# Mutating a nanobody against the Atp23 protease

The target is the mitochondrial inner membrane protease Atp23 from Schizosaccharomyces pombe: MSEDPQSWSKERKNCERVKRALMSQSPVIIFLKTALDRLNCNIEAKDISCQPCDAQSTGGYIPGKGIVLCENRLYTKKMAENTIAHEMIHMFDDHRFEVDWNNLRHQACSEIRASSMSGECRWTKELRFGNIKTFRKHHQECVKRRATISVQGNPNCKSKEQAEAIVEEVFNSCFNDFRPFEKIY

The starting binder is a 116-residue nanobody (VHH): EVQLVESGGGLVQPGRSLTLSCAASGFTVRTAWMGWYRQAPGKQRELVAAIEDDSTDYADSVKGRFTISRDNAKNSIYLQMNSLRPEDTALYYCAAFTYDTSNMYWGQGTQVTVSS

Computed backbone of the complex, before any changes:
């Protein structure tokens, strides 16, 4: 891929523009970046790569390298913000304790935390189901669903039933762990 | 099914060399981000070398001593480790990020021990 911005596709140009804006202006991204800096885990706009992806997911985290944004899957600034926050929470978990990404419980826990705190499950109810009154129940269901899908993608996971059981096993402890955010009373 | 199988680890004396190999299946190494990581006892896993397209990158602690390379015909990557030091002692993992799945994959690791 050319390093010359004038040769980039429209999707790449938009992803790069939105990424830079979010890194400098998004309160949640700036907060997470600050929390990561305190762990000596620095991440700057150059460490977040916009790439075409064939998968349905919107991004990924590569330990030691940074974050990937799937430029062809990010249709709104809010989706990009949620994705960056999601991956930054994985990065926070990776540096806070020894995460074994081959361990299904470790993966499930980080995914529960990332899905819960990134905002991606807070939009699902309003857009897909149209009922804000059940937001809390739907939020937890969304988090469990996303964590189950993530665990199913791990080569060590043998079935959907195994993924569901692992997610249920760790859900309460991981869902109630709000670090680096403060608990809201 | 993605698999990464490392080989080439062992016990070596300081100053000597080793070559690690990682054979990949289930995806093409040419189009993936590939990396070598290491984890010493009681320490966090760290990225030591990476290759994507024809671009390589190295941790400062191994620059000039370690070389990552890719053989597209064998669908494999290698880590040439020269001038080994006791602090290079670790479990070395091959890893891949594939854009067709947006997933990170890990091998089981190969032990490198540098001791006199």
């Amino acid at each position: 891929m050319s390093e010359d911005p004038q040769s980039w596709s429209k999707e790449r140009k938009n992803c790069e523009r939105v990424k830079r804006a979010l890194m400098s202006q998004s309160p949640v991204i700036i907060f997470l970046k600050t929390a990561l800096d305190r762990l000596n885990c620095n991440i700057e706009a150059k460490d977040i790569s916009c790439q075409p992806c064939d998968a349905q997911s919107t991004g990924g985290y590569i330990p030691g390298k940074g974050i990937v944004l799937c430029e062809n899957r990010l249709y709104t600034k809010k989706m990009a913000e949620n994705t960056i926050a999601h991956e930054m929470i994985h990065m926070f978990d990776d540096h806070r304790f020894e995460v074994d990404w081959n361990n299904l419980r470790h993966q499930a826990c980080s995914e529960i935390r990332a899905s819960s705190m990134s905002g991606e499950c807070r939009w699902t109810k309003e857009l897909r189901f149209g009922n804000i009154k059940t937001f809390r129940k739907h939020h937890q269901e969304c988090v469990k669903r996303r964590a189950t899908i993530s665990v199913q993608g791990n080569p060590n996971c043998k079935s959907k039933e195994q993924a569901e059981a692992i997610v249920e096993e760790v859900f309460n402890s991981c869902f109630n762990d709000f670090r680096p955010f403060e608990k809201i009373y | 099914e993605v698999q990464l199988v490392e080989s080439g680890g062992g016990l070596v004396q300081p100053g000597r060399s080793l070559t690690l190999s990682c054979a990949a299946s289930g995806f093409t190494v040419r189009t993936a981000w590939m990396g070598w990581y290491r984890q010493a006892p009681g320490k966090q896993r760290e990225l030591v070398a990476a290759i994507e397209d024809d671009s390589t990158d190295y941790a400062d602690s191994v620059k000039g001593r370690f070389t990552i390379s890719r053989d597209n015909a064998k669908n494999s990557i290698y880590l040439q480790m020269n001038s080994l030091r006791p602090e290079d002692t670790a479990l070395y993992y091959c890893a891949a990020f594939t854009y067709d799945t947006s997933n990170m994959y890990w091998g089981q690791g190969t032990q490198v021990t540098v001791s006199s």

All structures and binding outcomes here are computed, not measured. Numbering runs sequentially along each chain and follows no antibody scheme.

The site centers on target strand residues Gly60, Ile62 and Val68, plus the turn at Pro63 and Gly64. From the binder's CDR3 loop, Phe97 covers those strand residues and Met104 rests on target Ile62 and Pro63. The binder's framework helps too: Tyr37, Leu47 and Trp106 surround the turn, and Arg45 forms a salt bridge with target Asp94.

Each round mutates the current lead, meaning the best design so far.

## Round 1: Arg30Ser

Following Arg30Ser, predicted binding is reduced. Binder Arg30, in CDR1, has no stable contact with the target, yet the variant cannot be placed reliably. The contacts don't explain this loss.

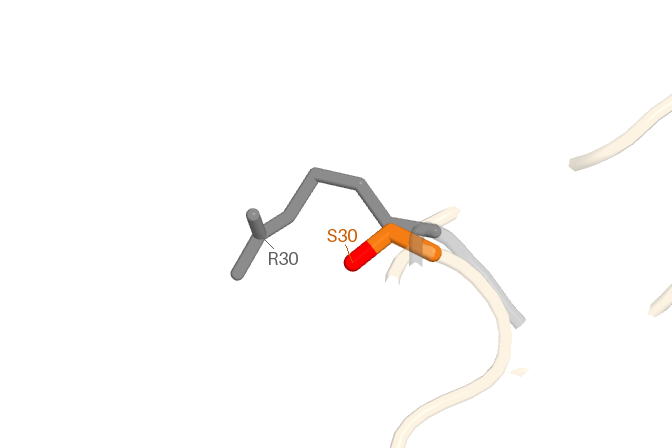
Arg30Ser, with no target residue near enough to draw; close-ups show old side chains in gray, new ones in orange and target residues in blue. Each close-up shows one of several predicted models, with close polar atoms joined by dashes; the description keeps to bonds found in a majority of the models.

## Round 2: Asp100His + Thr101Phe

The Asp100His + Thr101Phe variant is predicted to bind far more weakly than the current lead. Both original residues only graze the target loop around Ala55, and the variant has no dependable binding mode. Two rings may be too bulky here.

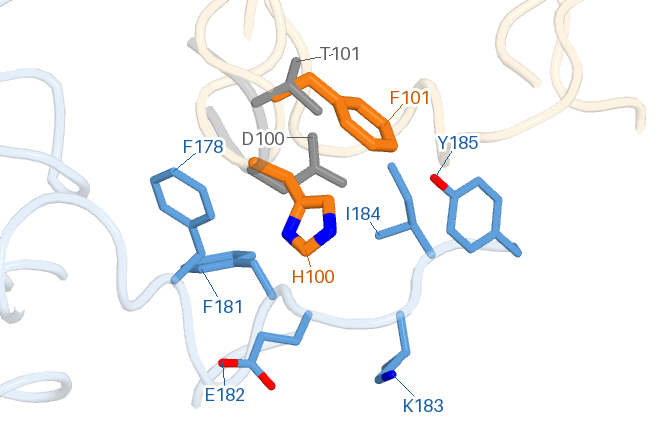
Asp100His + Thr101Phe, with the earlier binder superimposed, near target Phe178, Phe181 and Tyr185.

## Round 3: Phe97Trp + Tyr99Leu

With Phe97Trp + Tyr99Leu applied, modelled binding falls sharply. Binder Phe97 sits on the target's strands and Tyr99 against target Gln51 and Val68; afterwards, the docking is uncertain. Tryptophan may overfill the central contact, though neither mutation is tested alone.

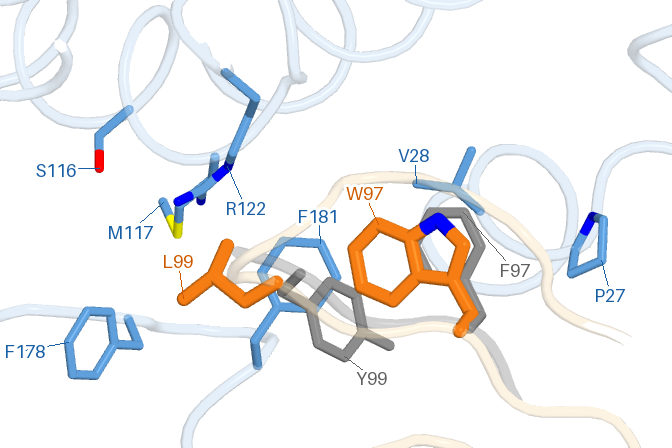
Phe97Trp + Tyr99Leu, with the earlier binder superimposed, near target Pro27, Met117 and Phe178.

## Round 4: Asp100Met + Ser102Asp

Following Asp100Met + Ser102Asp, predicted binding is greatly reduced. Binder Ser102 hydrogen-bonds to target Ser57 in the current lead, while the variant finds no convincing fit. Partly burying a charge at 102 is one possible cause.

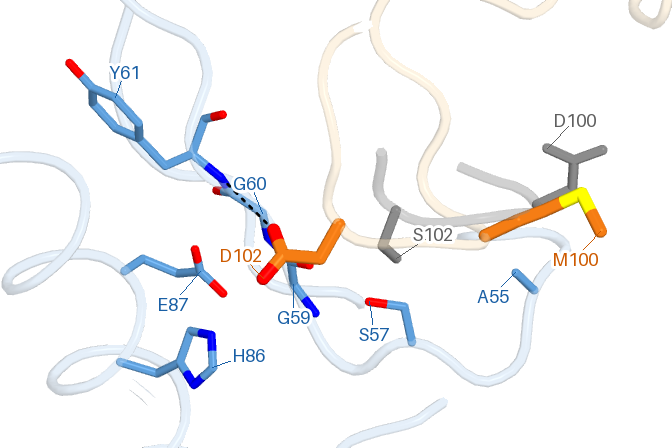
Asp100Met + Ser102Asp, with the earlier binder superimposed, near target Ser57, Tyr61 and Glu87.

## Round 5: Trp33Gln + Asp100Trp

The Trp33Gln + Asp100Trp variant is a much weaker predicted binder. It gives up the CDR1 ring lying against target Ile62 and Lys65 and adds bulk at binder position 100. Either could explain why its placement becomes unreliable.

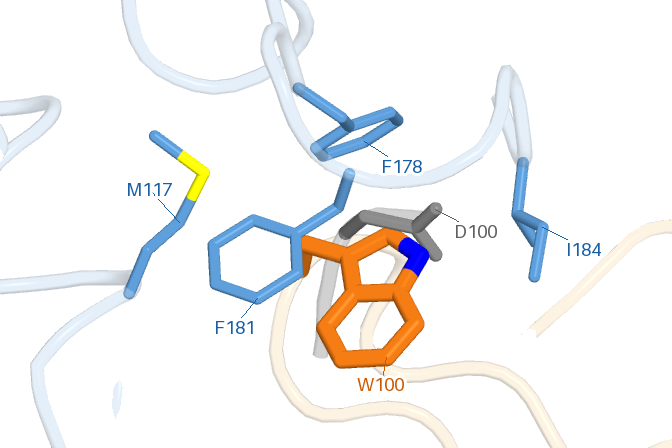
Asp100Trp, with the earlier binder superimposed, near target Met117, Phe178 and Phe181.

## Round 6: Asp100Ser

With Asp100Ser applied, binding is expected to be greatly enhanced, and this becomes the current lead. Both residues only brush target Asp54 and Ala55, so the likely benefit is removing a negative charge beside Asp54. The earlier replacements also removed it, but were bulkier and came with second mutations.

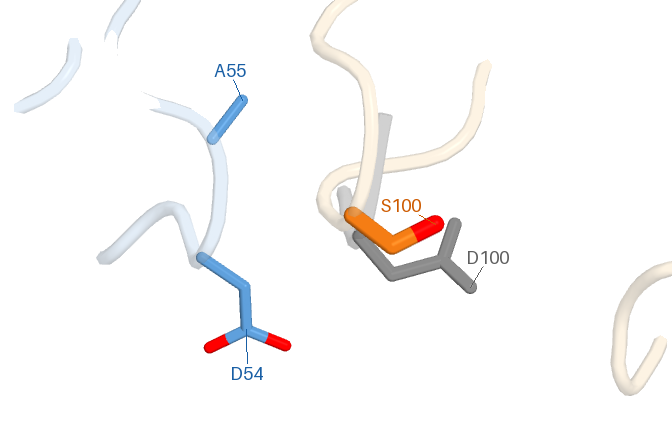
Asp100Ser beside target Asp54 and Ala55.

## Round 7: Tyr99Leu + Ser102Leu

Following Tyr99Leu + Ser102Leu, predicted binding is enhanced, and both carry forward. Binder Leu99 loses target Val68 but keeps Gln51, Cys53 and the backbone hydrogen bond with Asp54. Binder Leu102 trades a hydrogen bond to target Ser57 for packing against Cys53, Ala55, Ser57, Gly59 and Cys70. This largely nonpolar patch plausibly prefers a hydrocarbon side chain, although the credit belongs to the pair.

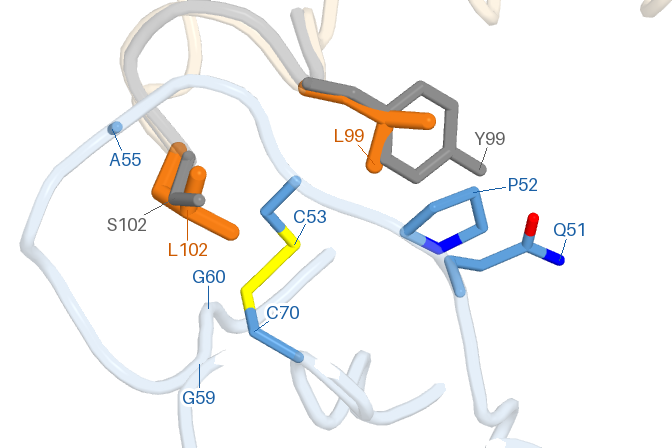
Tyr99Leu + Ser102Leu among target Gln51, Cys53, Ala55 and Cys70.

## Round 8: Leu102Ala

The Leu102Ala variant is a stronger predicted binder and becomes the current lead. Alanine only skims the patch that leucine pressed against, around target Gly59 and Cys70. More contact isn't always better: a methyl group may let CDR3 settle without crowding.

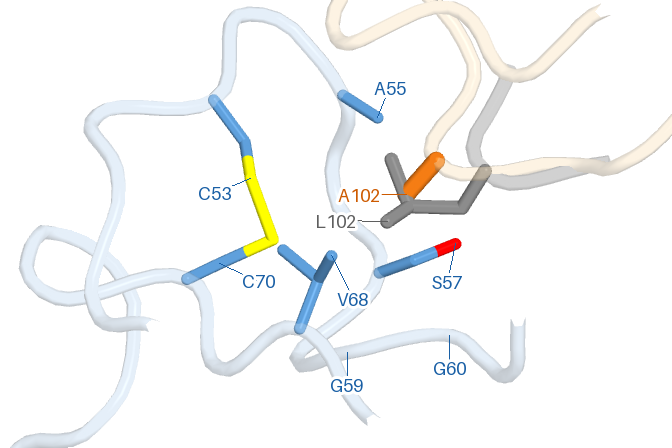
Leu102Ala facing target Cys53, Ser57, Gly59 and Cys70.

## Round 9: Ser100Lys

With Ser100Lys applied, predicted binding is roughly maintained, so serine stays. Both residues hydrogen-bond to target Ala55 backbone to backbone, which needs no particular side chain. Binder Arg45 regains its salt bridge to target Asp94, absent in the current lead, without evident benefit.

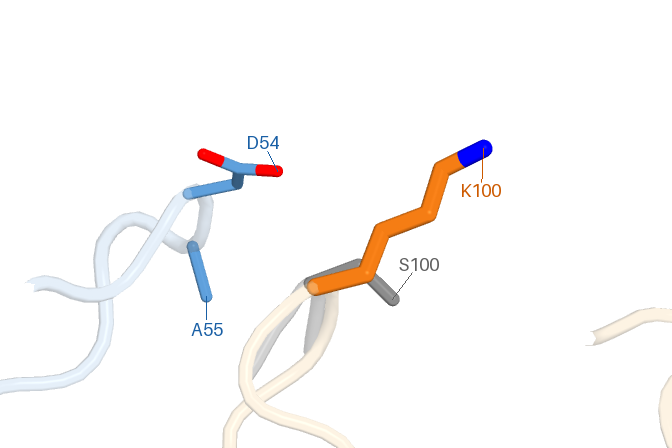
Ser100Lys beside target Asp54 and Ala55.

## Round 10: Ala102Thr

Following Ala102Thr, computed binding is reduced. Threonine replaces alanine's light touch with packing on target Cys53 and a hydrogen bond to Ser57. Those gains apparently don't pay for fitting in a branched, polar side chain.

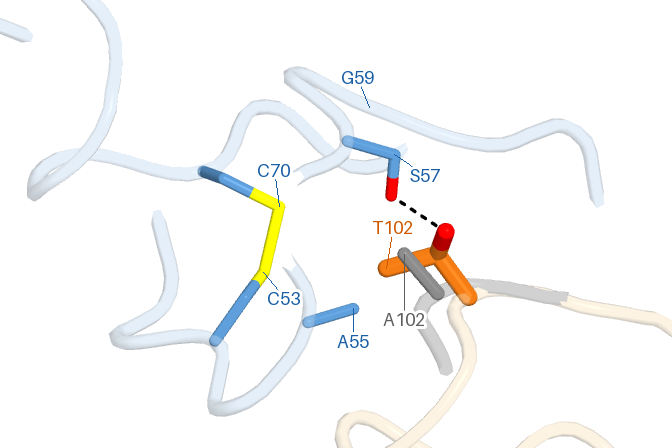
Ala102Thr near target Cys53, Ser57 and Cys70.

## Round 11: Ser100Asp + Ala102Ser

The Ser100Asp + Ala102Ser variant is predicted to be far weaker than the current lead. Binder Asp100 keeps the backbone bond to target Ala55 but puts a like charge near Asp54, supporting the repulsion idea. Binder Ser102 recovers its hydrogen bond to target Ser57, while packing on target Gln51 and Pro155 is lost elsewhere.

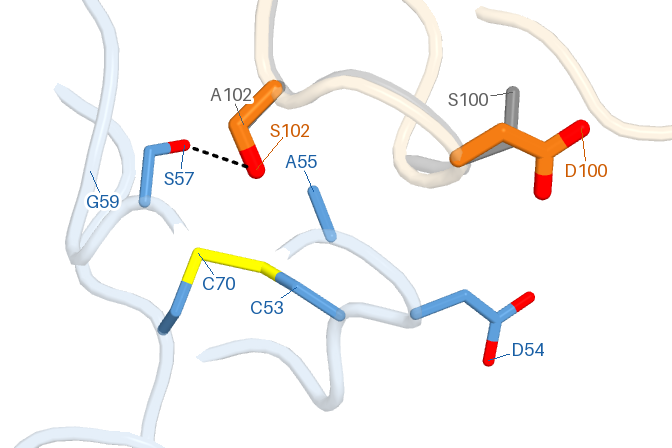
Ser100Asp + Ala102Ser near target Asp54, Ala55 and Ser57.

## Round 12: Ser100Ala

With Ser100Ala applied, modelled binding is about the same, and the current lead stands. The backbone bond to target Ala55 persists, suggesting that serine's hydroxyl is dispensable.

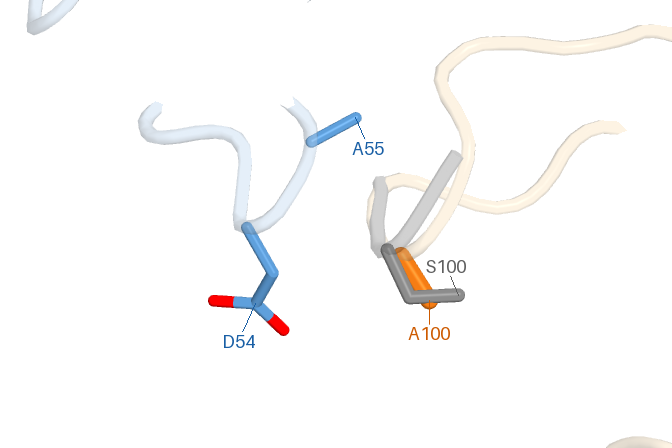
Ser100Ala beside target Asp54 and Ala55.

## Round 13: Trp33Phe + Asn103Leu

Following Trp33Phe + Asn103Leu, predicted binding is reduced. Binder Phe33 still meets target Ile62 and Lys65, and Leu103 rests on target Gly153, which asparagine hardly reached. The framework even gains hydrogen bonds, so the contacts offer no clear explanation; perhaps the smaller ring covers its patch less well.

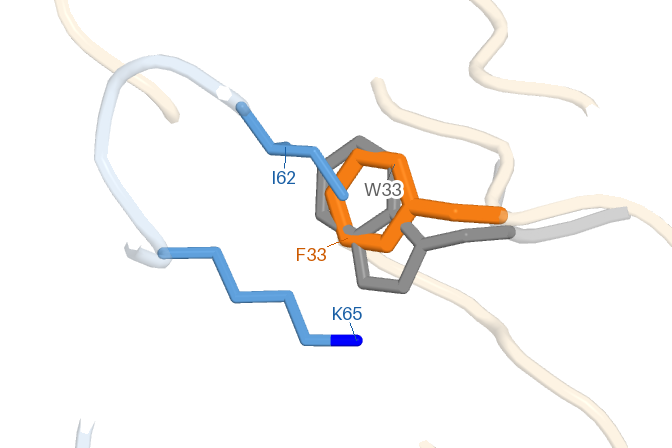
Trp33Phe against target Ile62 and Lys65.

## Round 14: Leu99Tyr + Asn103Arg

The Leu99Tyr + Asn103Arg variant is predicted to bind more strongly and becomes the current lead. Restored binder Tyr99 lies against target Gln51 and Cys53, as leucine did. Binder Arg103 packs against target Gly153 and hydrogen-bonds to the backbone of Ser150, a job suited to a long donor side chain. Binder Arg45 also engages target Asp94 and the Val99 backbone. Neither mutation's share is isolated.

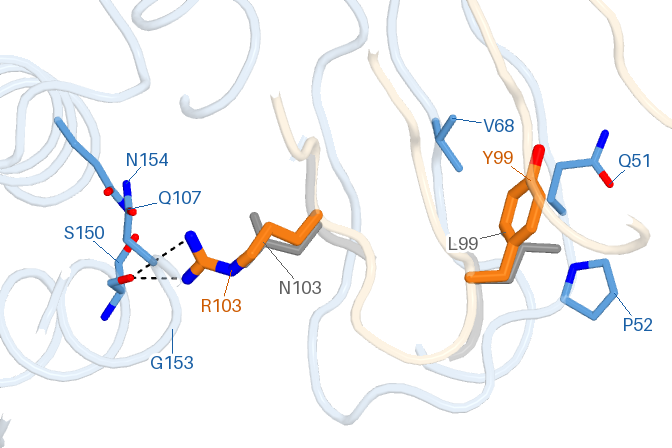
Leu99Tyr + Asn103Arg with target Gln51, Val68, Ser150 and Gly153.

## Round 15: Trp33Val + Ser100His

With Trp33Val + Ser100His applied, binding is expected to drop. Binder Val33 still touches target Ile62 and Lys65, and His100 adds packing on target Asp54, but Arg45 loses its bonds to target Asp94 and Val99. Valine's smaller surface may contribute.

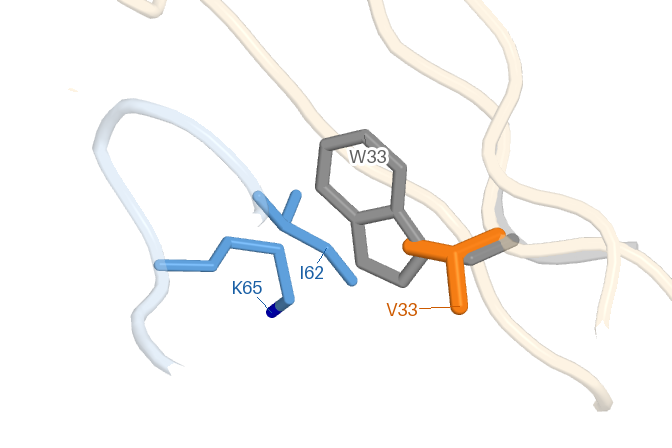
Trp33Val against target Ile62 and Lys65.

## Round 16: Asp53Gly + Tyr99Phe

Following Asp53Gly + Tyr99Phe, predicted binding is essentially unaltered, and neither is kept. Binder position 53, in CDR2, makes no lasting contact either way. Phe99 retains tyrosine's contacts and adds target Val68, so the hydroxyl appears unnecessary.

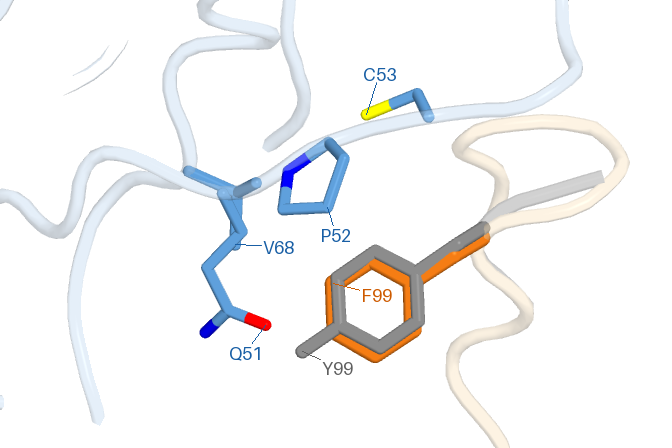
Tyr99Phe near target Gln51, Cys53 and Val68.

## Round 17: Phe97Leu + Ser100Trp

The Phe97Leu + Ser100Trp variant is a far weaker predicted binder, with no trustworthy docking arrangement. Losing the flat ring over target Gly60, Ile62 and Val68 could be responsible, as could crowding beside target Ala55.

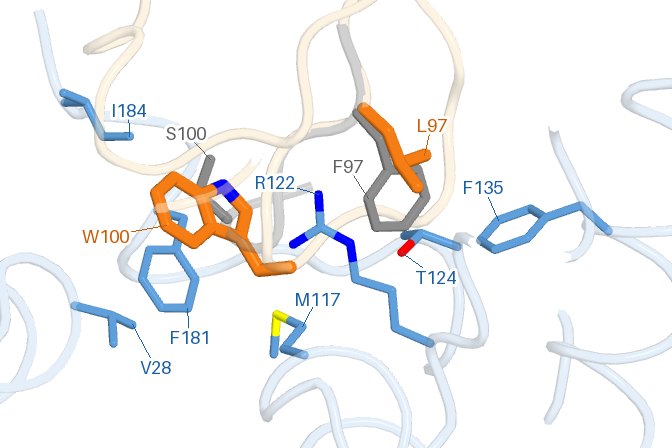
Phe97Leu + Ser100Trp, with the earlier binder superimposed, near target Met117, Arg122 and Phe181.

## Round 18: Tyr99Asn + Met104Ile

With Tyr99Asn + Met104Ile applied, computed binding is greatly reduced. Binder Asn99 swaps packing for hydrogen bonds to target Gln51 and the Pro52 backbone, while Ile104 keeps target Ile62 but loses Pro63. Binder Arg45 and Ser100 also lose their bonds to the target. The new polar contacts seem a poor substitute for nonpolar coverage.

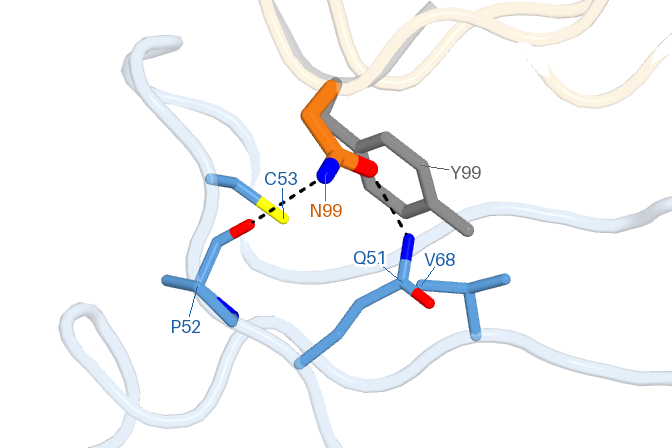
Tyr99Asn near target Gln51, Pro52 and Cys53.

## The resulting design: Asp100Ser + Ser102Ala + Asn103Arg

The overall best comes from round 14 and is predicted to bind far better than the start, with a confidently modelled interface.

Its sequence is: EVQLVESGGGLVQPGRSLTLSCAASGFTVRTAWMGWYRQAPGKQRELVAAIEDDSTDYADSVKGRFTISRDNAKNSIYLQMNSLRPEDTALYYCAAFTYSTARMYWGQGTQVTVSS

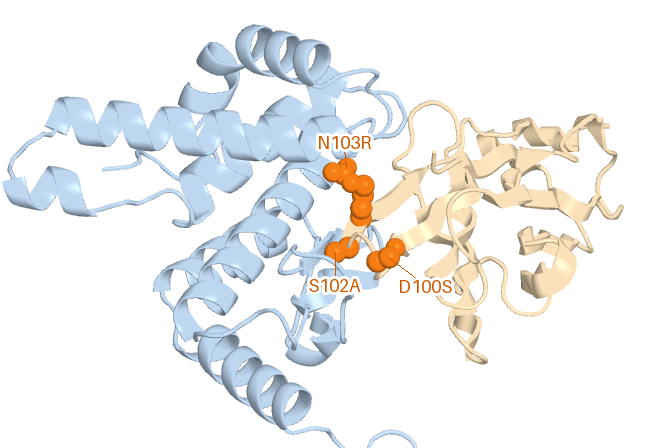
The final complex, with the target pale blue, the binder pale orange, and Asp100Ser, Ser102Ala and Asn103Arg as orange spheres.

## What this target wants

The predictions favor broad nonpolar coverage of target Ile62, Pro63 and their neighbors by binder Trp33, Phe97 and Met104, backed by framework Tyr37, Leu47 and Trp106. Binder Arg45 adds a salt bridge to target Asp94.

Along the binder's CDR3, they favor an aromatic or leucine at 99, against target Gln51 and Cys53. Position 100 bonds through its backbone and accepts serine, alanine or lysine. Position 102 does best small and nonpolar, and arginine at 103, tested alongside Tyr99, reaches the backbone of target Ser150.

Avoid aspartate at binder position 100, beside target Asp54, and larger or polar residues at 102. Be wary of rings or methionine at 100, asparagine at 99, and replacing 33, 97 or 104: all lowered predicted binding, though only ever as parts of pairs.